# Fitting a nanobody to ELP6

The surface in question lies on human Elongator complex protein 6 (ELP6). It spans a helical stretch, several strands and their neighbouring loops, and it mixes hydrophobic side chains with polar and charged ones.

Target sequence: MFVELNNLLNTTPDRAEQGKLTLLCDAKTDGSFLVHHFLSFYLKANCKVCFVALIQSFSHYSIVGQKLGVSLTMARERGQLVFLEGLKSAVDVVFQAQKEPHPLQFLREANAGNLKPLFEFVREALKPVDSGEARWTYPVLLVDDLSVLLSLGMGAVAVLDFIHYCRATVCWELKGNMVVLVHDSGDAEDEENDILLNGLSHQSHLILRAEGLATGFCRDVHGQLRILWRRPSQPAVHRDQSFTYQYKIQDKSVSFFAKGMSPAVL

Starting nanobody (VHH): QVQLVESGGGLVQAGGSLRLSCAASGRTFSSYAMAWFRRAPGKEREFVAAISRSGGSTFYTDSVKGRFTISRDHAKNTVSLQMNSLRPEDTAVYYCAADTSGWYTVELDEYDYWGQGTRVTVSA

Here is the predicted structure of the unmutated complex.
Amino acid sequence: MFVELNNLLNTTPDRAEQGKLTLLCDAKTDGSFLVHHFLSFYLKANCKVCFVALIQSFSHYSIVGQKLGVSLTMARERGQLVFLEGLKSAVDVVFQAQKEPHPLQFLREANAGNLKPLFEFVREALKPVDSGEARWTYPVLLVDDLSVLLSLGMGAVAVLDFIHYCRATVCWELKGNMVVLVHDSGDAEDEENDILLNGLSHQSHLILRAEGLATGFCRDVHGQLRILWRRPSQPAVHRDQSFTYQYKIQDKSVSFFAKGMSPAVL
Amino acid sequence: QVQLVESGGGLVQAGGSLRLSCAASGRTFSSYAMAWFRRAPGKEREFVAAISRSGGSTFYTDSVKGRFTISRDHAKNTVSLQMNSLRPEDTAVYYCAADTSGWYTVELDEYDYWGQGTRVTVSA
Repeated sequence: MFVELNNLLNTTPDRAEQGKLTLLCDAKTDGSFLVHHFLSFYLKANCKVCFVALIQSFSHYSIVGQKLGVSLTMARERGQLVFLEGLKSAVDVVFQAQKEPHPLQFLREANAGNLKPLFEFVREALKPVDSGEARWTYPVLLVDDLSVLLSLGMGAVAVLDFIHYCRATVCWELKGNMVVLVHDSGDAEDEENDILLNGLSHQSHLILRAEGLATGFCRDVHGQLRILWRRPSQPAVHRDQSFTYQYKIQDKSVSFFAKGMSPAVL
Repeated sequence: QVQLVESGGGLVQAGGSLRLSCAASGRTFSSYAMAWFRRAPGKEREFVAAISRSGGSTFYTDSVKGRFTISRDHAKNTVSLQMNSLRPEDTAVYYCAADTSGWYTVELDEYDYWGQGTRVTVSA
């Protein structure tokens, strides 16, 4: 996990709020460092983690995790981490001669648009243990990334329904947390991306948006991070805060430079 | 850089209609979520309506639902607010705002660019 990001979010693994959805978003830059941050953060918080990795391999996350001070291999071996590797499974699911049930069976033409098996996988992975003692602090779902579902032909409504069911189970029922990444295409003609981003933003209590710089490349600044604190479902209060920082990604850390509060002043 | 210029404000009787327009300058209007806020005399700015960058998603504060319609025209780089069945409590300075994230929010702190405002007065 990145210590400087924890400082900006005023949190540590032992103090994190529960029952929350965090939206990670990137525009014209690679925001994947945020996924690695939260993966290592919740593993260090002794949480049960279900990680739905739709593009990158287990090796990819394991290499970065090691730089951030976590062993994904050990976490998986001790049952802390349940990892679904979408790319590795895709060929088997699509071309399997026997039609066995699979969390990713929506890849089959006959199951297109049906995310219920993926939801059931998440629910099973994070269900409470019947023993009398809690082994894990709380459950966490991470998804990297939901834009892949749109690229595979899922509608934004189907993806939002999937997230709604996960949120009701993981956040509300189990008092756990969710973190999801969505790529912002920046294309006004991409209605499905737009609907997904806006729909998720209304359900999220924290939004982290990594943006490319307007001036392009700068050796000392790699992008801009916007942090929005929200309170979805609070009926009368808009006391959310927005902060913007420039950042530089280094080998094992990310540095942040204050840009100040939002400039929305009349 | 984006500059926003509102127009279409004025005096109207209760029950009447007005159409506000916001012209945006700059290269990337199509990348922005757009919103209308208003500031009644003696009050803070409050959210009125928002539209996503594509126009596929809209949101309204409860007091204007069914009466106001937000729309955008990518060819003209404009966002409009059609205000029907106006009431005296709709009297305010109306501001156009743009957010570069491409999705909207009710939080005024999220909007990067603002217009100068256009005054709407609704007489009884």

All structures and binding outcomes here are computed predictions, and none is measured. Numbering runs sequentially along each chain and follows no antibody scheme. Swaps are always in the binder, and ELP6 residues are marked as the target's. Each variant is compared with the reference, the best design up to that point.

## The binder's CDR loops

The first variant, S30R+D109S, adds a positive charge in CDR1 and removes a negative one in CDR3. Neither old residue has contacts to assign, because the starting design has no reliable placement on ELP6. Introduced into the reference, the pair produces no net change in predicted binding. Placement stays uncertain, so this shift in charge seems insufficient to define an interface.

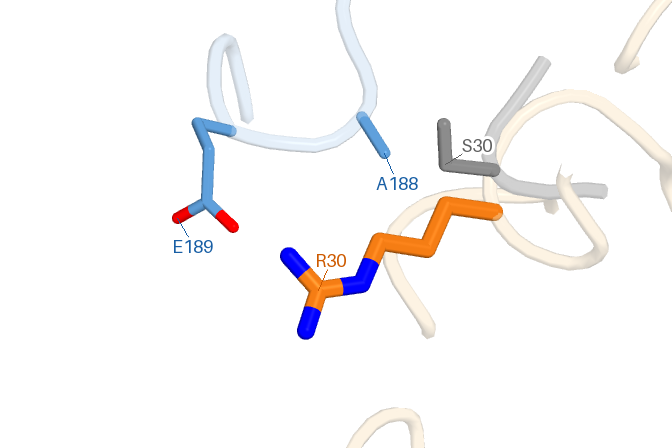
S30R near target A188 and E189, with the old side chain in gray, the new one in orange and target residues in blue. Here and below, any dashes link polar atoms that lie close in one sampled model; only those that persist from model to model count as bonds in the text.

A33V enlarges a small CDR1 residue whose contacts are likewise unknown. Under this variant, interaction with the target is expected to be unaffected. Two extra methyl groups do not settle the binder, and the start remains the reference.

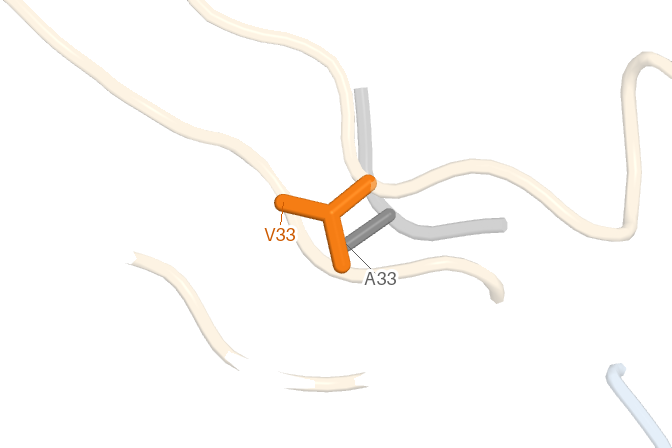
A33V, with no target residue near enough to draw.

W103L replaces a bulky CDR3 aromatic, also without assignable partners, with a smaller aliphatic side chain. The binder is predicted to be on par with the reference, and just as poor. It still lacks a dependable position, so shrinking this residue to leucine is not enough.

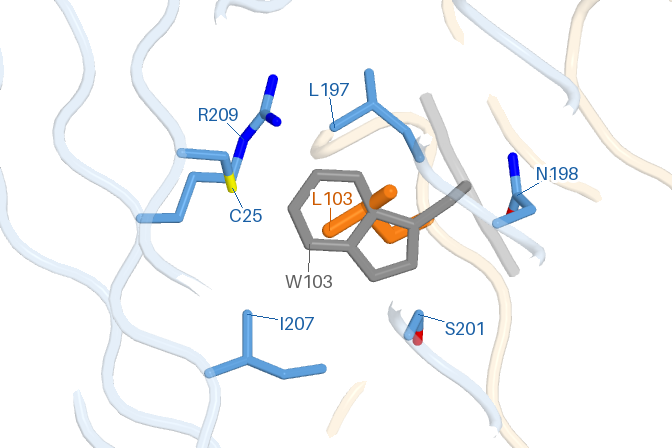
W103L with target C25, L197, N198, S201, I207 and R209.

S57Y+W103F+L108P changes one CDR2 and two CDR3 residues of the same unplaced design. Together, the swaps produce a large gain in predicted binding, and this variant becomes the reference.

The binder now has a defined position. F103 lies against target L23, C25, L197, S201, I207 and R209, a largely hydrophobic patch where helix meets strands. Y57 rests on target N198 and G199, while P108 makes no lasting contact. A phenyl ring plausibly suits the patch in size and flatness, and the target's glycine leaves room for tyrosine to approach the helix. Proline may restrain CDR3, but the three contributions cannot be separated.

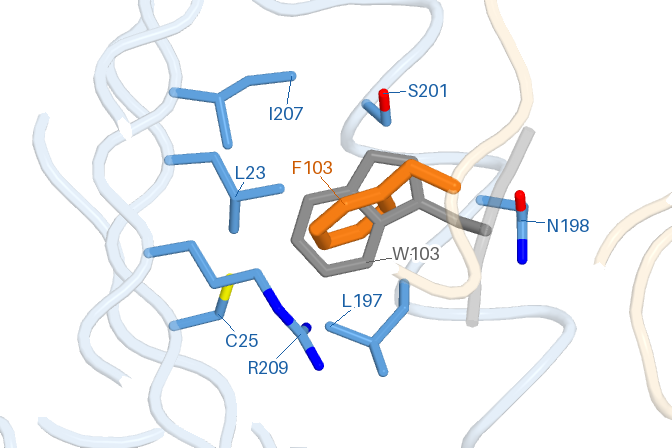
W103F with target L23, C25, L197, N198, S201, I207 and R209.

## The target's helix and its loop around D240

In G56D+T105L, the old CDR2 glycine grazes target D194 and I195, and the CDR3 threonine hydrogen-bonds to target D240. Under this variant, interaction is predicted to be strongly disfavoured. The binder loses its defined position. An aspartate beside target D194 could be repelled, and leucine cannot keep the threonine's hydrogen bond, so either swap may be responsible.

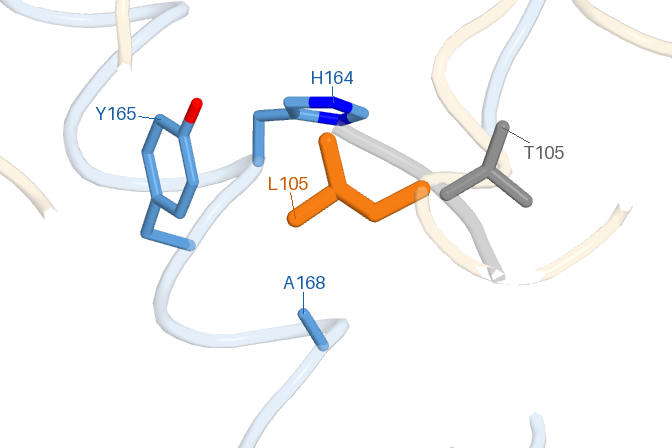
T105L, with the old binder laid onto the new pose and target H164, Y165 and A168 drawn.

V106T+E107S alters two CDR3 neighbours. V106 brushes target R230 and D240. E107 lies against target R239 and D240 and bonds to the latter's backbone, which brings two negative charges close. The modelled binder is about as tight as the reference, which stays.

T106 gains a backbone hydrogen bond to target D240, and S107 keeps its predecessor's bond without the repulsion. Elsewhere, binder R45 and P108 reach target R239, R53 trades its salt bridge with target D194 for contact with target A188, and S54 leaves target E191. Gains and losses appear to cancel.

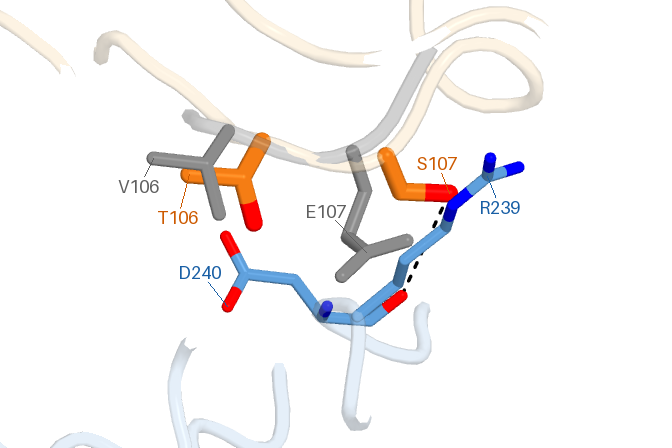
E107S and V106T with target R239 and D240.

S31R+Y57T+T105L involves all three CDRs. S31 has no regular partner, Y57 covers target N198 and G199, and T105 bonds to target D240. Introduced into the reference, these swaps produce a large loss in predicted binding. No reliable placement remains. Giving up both a ring on the helix and a hydrogen bond to the loop is a plausible cause, though the arginine may contribute.

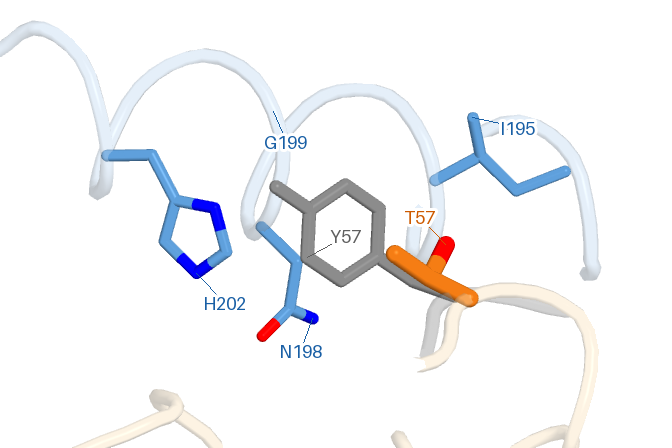
Y57T with target I195, N198, G199 and H202.

Next comes F59Y+K65E+T105M+V106T. F59 in CDR2 rests on target H202, framework K65 has no consistent contact, T105 bonds to target D240, and V106 skims target R230 and D240. Under this variant, interaction is predicted to be favoured, and all four swaps enter the reference.

Y59 stays on target H202, and E65 finds no partner. M105 lightly reaches target R226, L228 and R230, while T106 takes over the hydrogen bond to target D240. The charge of E107 also no longer crowds that aspartate. One reading is that moving the hydroxyl one position along preserves the polar link and frees position 105 to face the strand with a flexible hydrophobic chain.

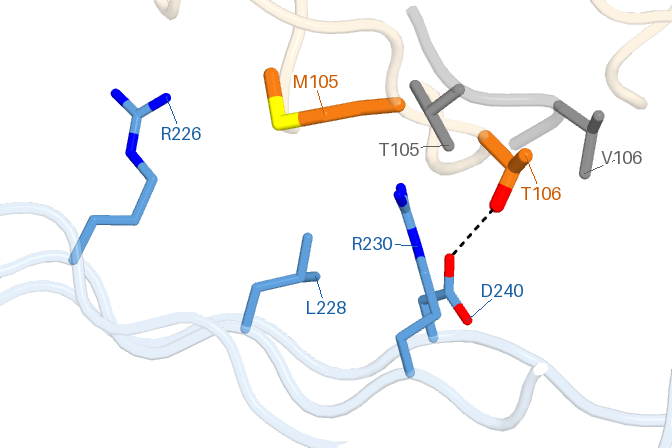
T105M and V106T with target R226, L228, R230 and D240.

## The patch between helix and strands

In A33V+Y59F+F103W+E107S, the old A33 has no stable contact and Y59 touches target H202. F103 sits against target L197, N198, S201, I207 and R209, and E107 lies along target R239 and D240, forming a salt bridge with the arginine. The binder is predicted to be far looser than the reference. Its placement becomes uncertain, as in every other design with W103. The indole may be too large for the patch, although this variant does not isolate it.

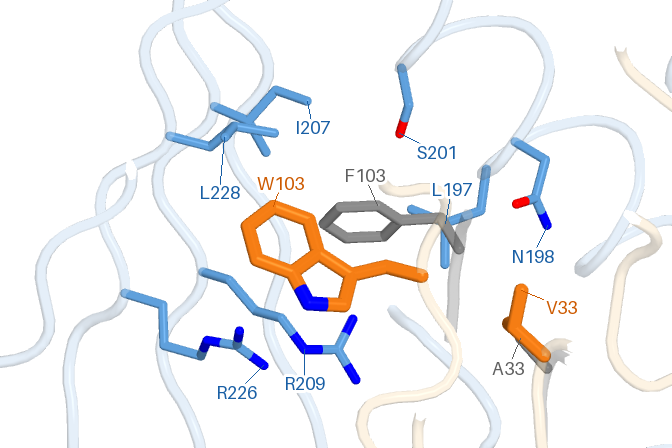
F103W and A33V with target L197, N198, S201, I207, R209, R226 and L228.

S31R+F103Y replaces a CDR1 serine that has no steady partner and adds a hydroxyl to the ring lying in that patch. In the reference, the pair produces a large loss in computed binding. There is no trustworthy structure from which to read contacts. Both S31R variants so far lose their placement, which casts suspicion on the arginine, but each has other swaps too.

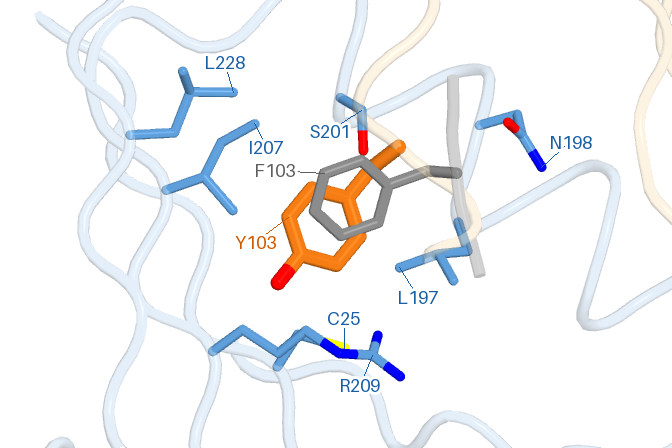
F103Y with target C25, L197, N198, S201, I207, R209 and L228.

R27F+F103Y combines the same ring swap with removal of a CDR1 arginine that does not engage the target. Under this variant, predicted interaction is probably disfavoured, and the reference stands.

Y103 keeps target N198, I207 and R209 but leaves target L197 and S201. Binder G102 loses its backbone bond to target N198, Y104 shifts its packing from target H202 to N198, and S54 leaves target E191, while Y57 adds target I195. Making room for the hydroxyl may nudge the loop in this setting.

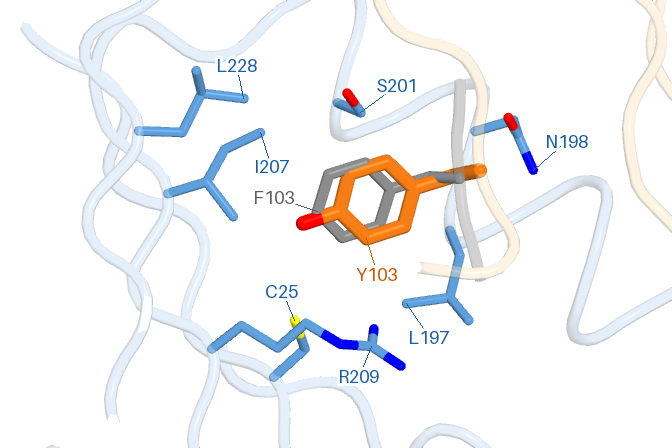
F103Y among target C25, L197, N198, S201, I207, R209 and L228.

S30R+Y59H+F103Y+E107S changes a serine that grazes target A188, the ring on target H202, the ring in the patch and the glutamate paired with target R239. The binder is expected to be much looser than the reference. It cannot be placed reliably, so contacts offer no explanation. More polar rings and a lost salt bridge could add up.

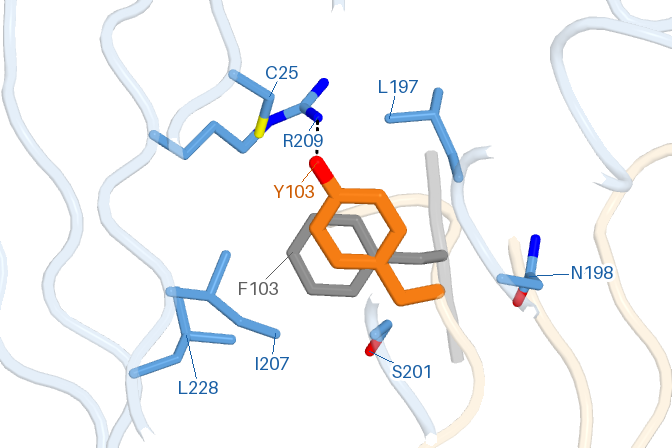
F103Y beside target C25, L197, N198, S201, I207, R209 and L228.

## The charged edges of the site

Y59F+E107S+D109E+E110D removes a CDR2 hydroxyl and rearranges the acids of CDR3. Y59 contacts target H202, E107 pairs with target R239, and D109 has no regular partner. E110 forms a salt bridge with target R226 and both touches and hydrogen-bonds to target S242. Introduced together, the swaps produce a gain in predicted binding and give a new reference.

F59 still covers target H202, so that contact needs no hydroxyl. S107 only brushes target R239 and D240, while E109 takes up the salt bridge to target R239. The shorter D110 keeps just the hydrogen bond to target S242, and T106 gains a backbone bond to target D240. Moving the arginine's acidic partner along CDR3 may let the two loops fit more comfortably.

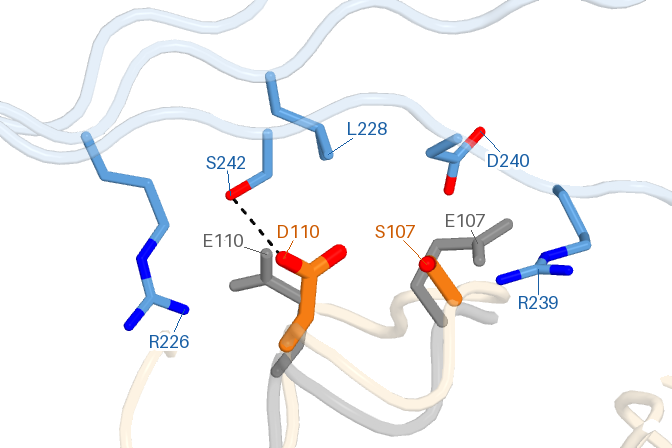
E110D and E107S with target R226, L228, R239, D240 and S242.

For R27F+F103Y+D110E, the old R27 remains unengaged, F103 now touches target N198, S201, I207, R209 and L228, and D110 bonds to target S242. Under this variant, interaction is predicted to be disfavoured.

Y103 occupies much the same patch, exchanging target N198 for L197. E110 bonds to target S242 and regains target R226, but binder D99 loses its own salt bridge to that arginine. Y104 also slips off target R230, and R53 off target G186. The new salt bridge may merely replace an old one while packing suffers elsewhere.

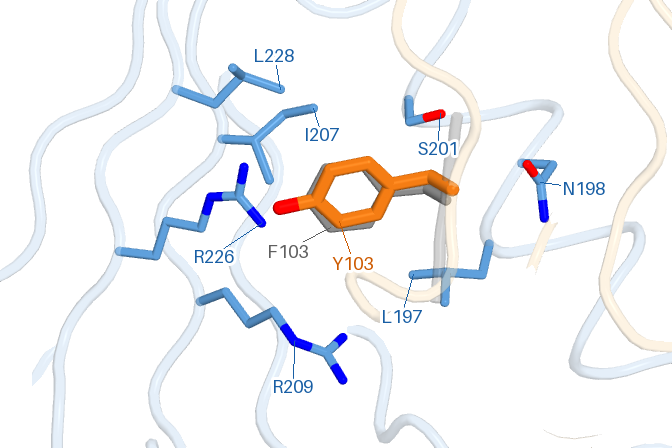
F103Y with target L197, N198, S201, I207, R209, R226 and L228.

S30R now appears alone, replacing the CDR1 serine that skims target A188. The binder is predicted to be looser than the reference. R30 forms a salt bridge with target E189, and T106 settles against target D240. However, the bridges from binder E44 to target R239 and from D99 to target R226 disappear, as does the contact of R53 with target G186. Reaching for a charge at one edge seems to disturb pairings across the interface.

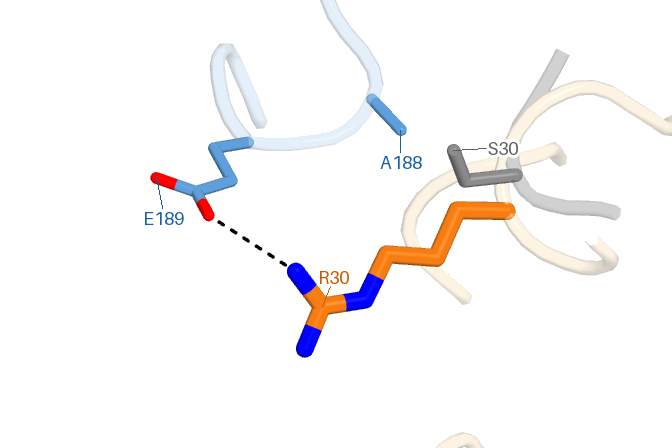
S30R with target A188 and E189.

S31R+D110E replaces the unpartnered CDR1 serine and lengthens the acid bonded to target S242. Introduced into the reference, the pair probably produces a loss in predicted binding and is not kept. R31 lands near target K28, positive against positive. E110 engages target S242 more fully and S107 leans on target R239 and D240, but E44 loses target R239 and R53 loses target G186. Repulsion at position 31 would fit all the S31R variants, though none tests it alone.

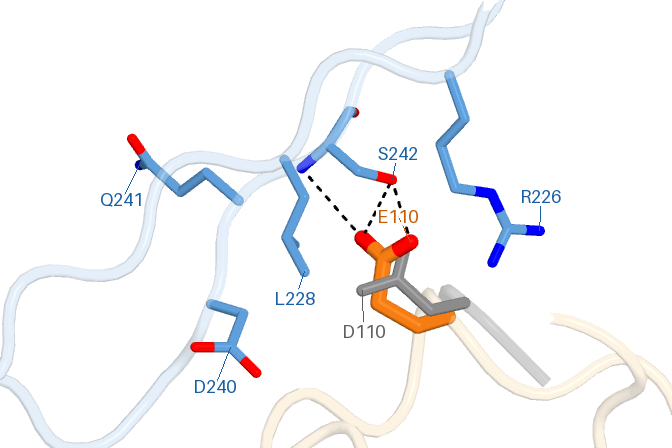
D110E with target R226, L228, D240, Q241 and S242.

## The strands beneath CDR3

F103Y by itself changes only the ring that contacts target N198, S201, I207, R209 and L228. Under this variant, interaction is expected to be essentially unaffected, and F103 stays.

Y103 keeps all those partners except target N198. D110 gains a salt bridge with target R226 and S107 meets target R239, while E44 loses its bridge to target R239 and S101 its backbone bond to target R209. Tyrosine is therefore tolerated here. The earlier losses with F103Y may reflect its companion swaps or a different surrounding sequence.

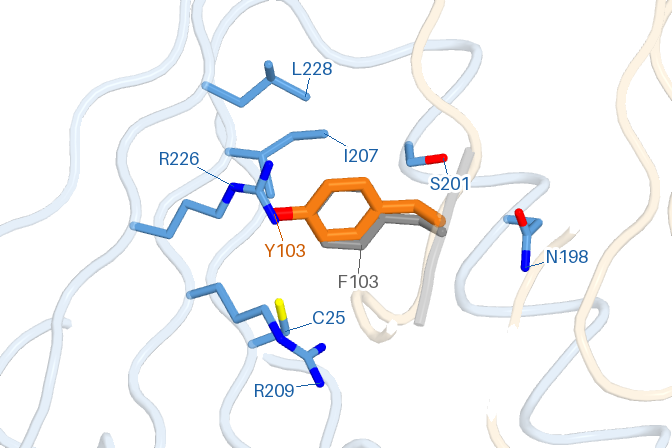
F103Y with target C25, N198, S201, I207, R209, R226 and L228.

S101W puts a large aromatic at a CDR3 position whose only contact is a backbone hydrogen bond to target R209. The binder is predicted to be slightly tighter, and this variant becomes the reference.

W101 keeps the backbone bond and spreads over target R226, L228 and S242. An indole suits this surface because it can lie against both a leucine and the long side chain of an arginine. The gain may be small because D99 loses its bridge to target R226, G102 its backbone bond to target N198, and R53 its contact with target G186.

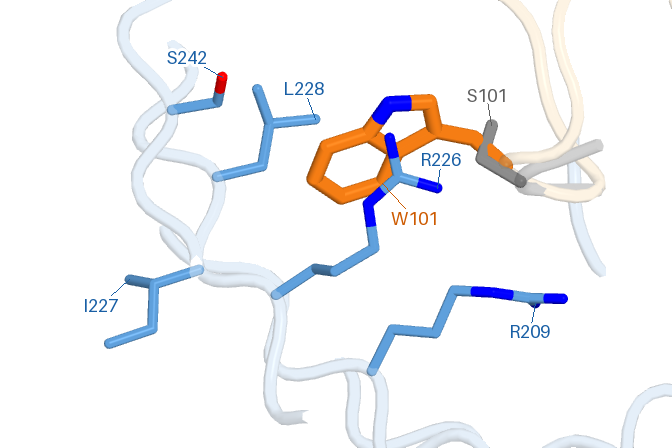
S101W with target R209, R226, I227, L228 and S242.

## The interface as a whole

The best design overall carries S57Y+K65E+S101W+W103F+T105M+V106T+E107S+L108P+D109E+E110D, with position 59 back at phenylalanine. It is predicted to bind far better than the start, through a confidently modelled interface.

Final sequence: QVQLVESGGGLVQAGGSLRLSCAASGRTFSSYAMAWFRRAPGKEREFVAAISRSGGYTFYTDSVEGRFTISRDHAKNTVSLQMNSLRPEDTAVYYCAADTWGFYMTSPEDYDYWGQGTRVTVSA

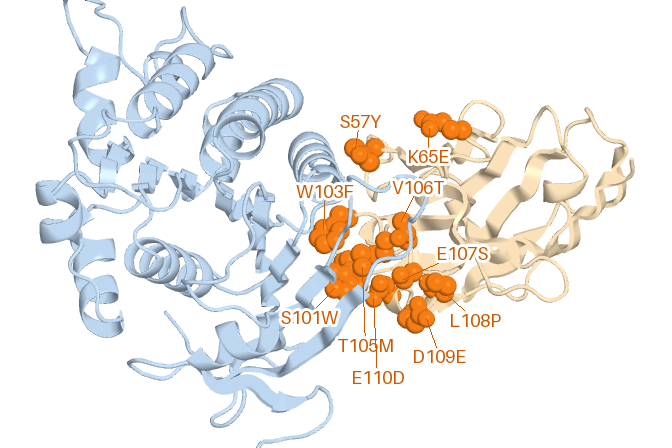
The final complex, with the target in pale blue, the binder in pale orange and side chains that differ from the start as orange spheres.

The predictions favour an aromatic core in CDR3. Position 103 takes a single ring against target N198, S201, I207 and L228, with phenylalanine retained and tyrosine about equal when tested alone. W101 and M105 add hydrophobic cover over target L228, and Y104 spans target H202 and R230.

On the target's helix, they favour rings at binder positions 57 and 59, over target N198, G199 and H202. The unchanged S52, R53 and S54 supply hydrogen bonds and a positive charge to target D194, and R53 also pairs with target D184. At the other edge, short polar side chains fit: T106 and S107 bond to target D240, and D110 to target S242. Target R239 takes an acidic partner, which in the final model is framework E44.

The predictions argue against arginine at position 30, even though it can form a salt bridge. With less certainty, since these swaps come only in combinations, they also argue against arginine at 31, phenylalanine at 27, aspartate at 56, threonine at 57, tryptophan at 103, leucine at 105 and a return to glutamate at 110.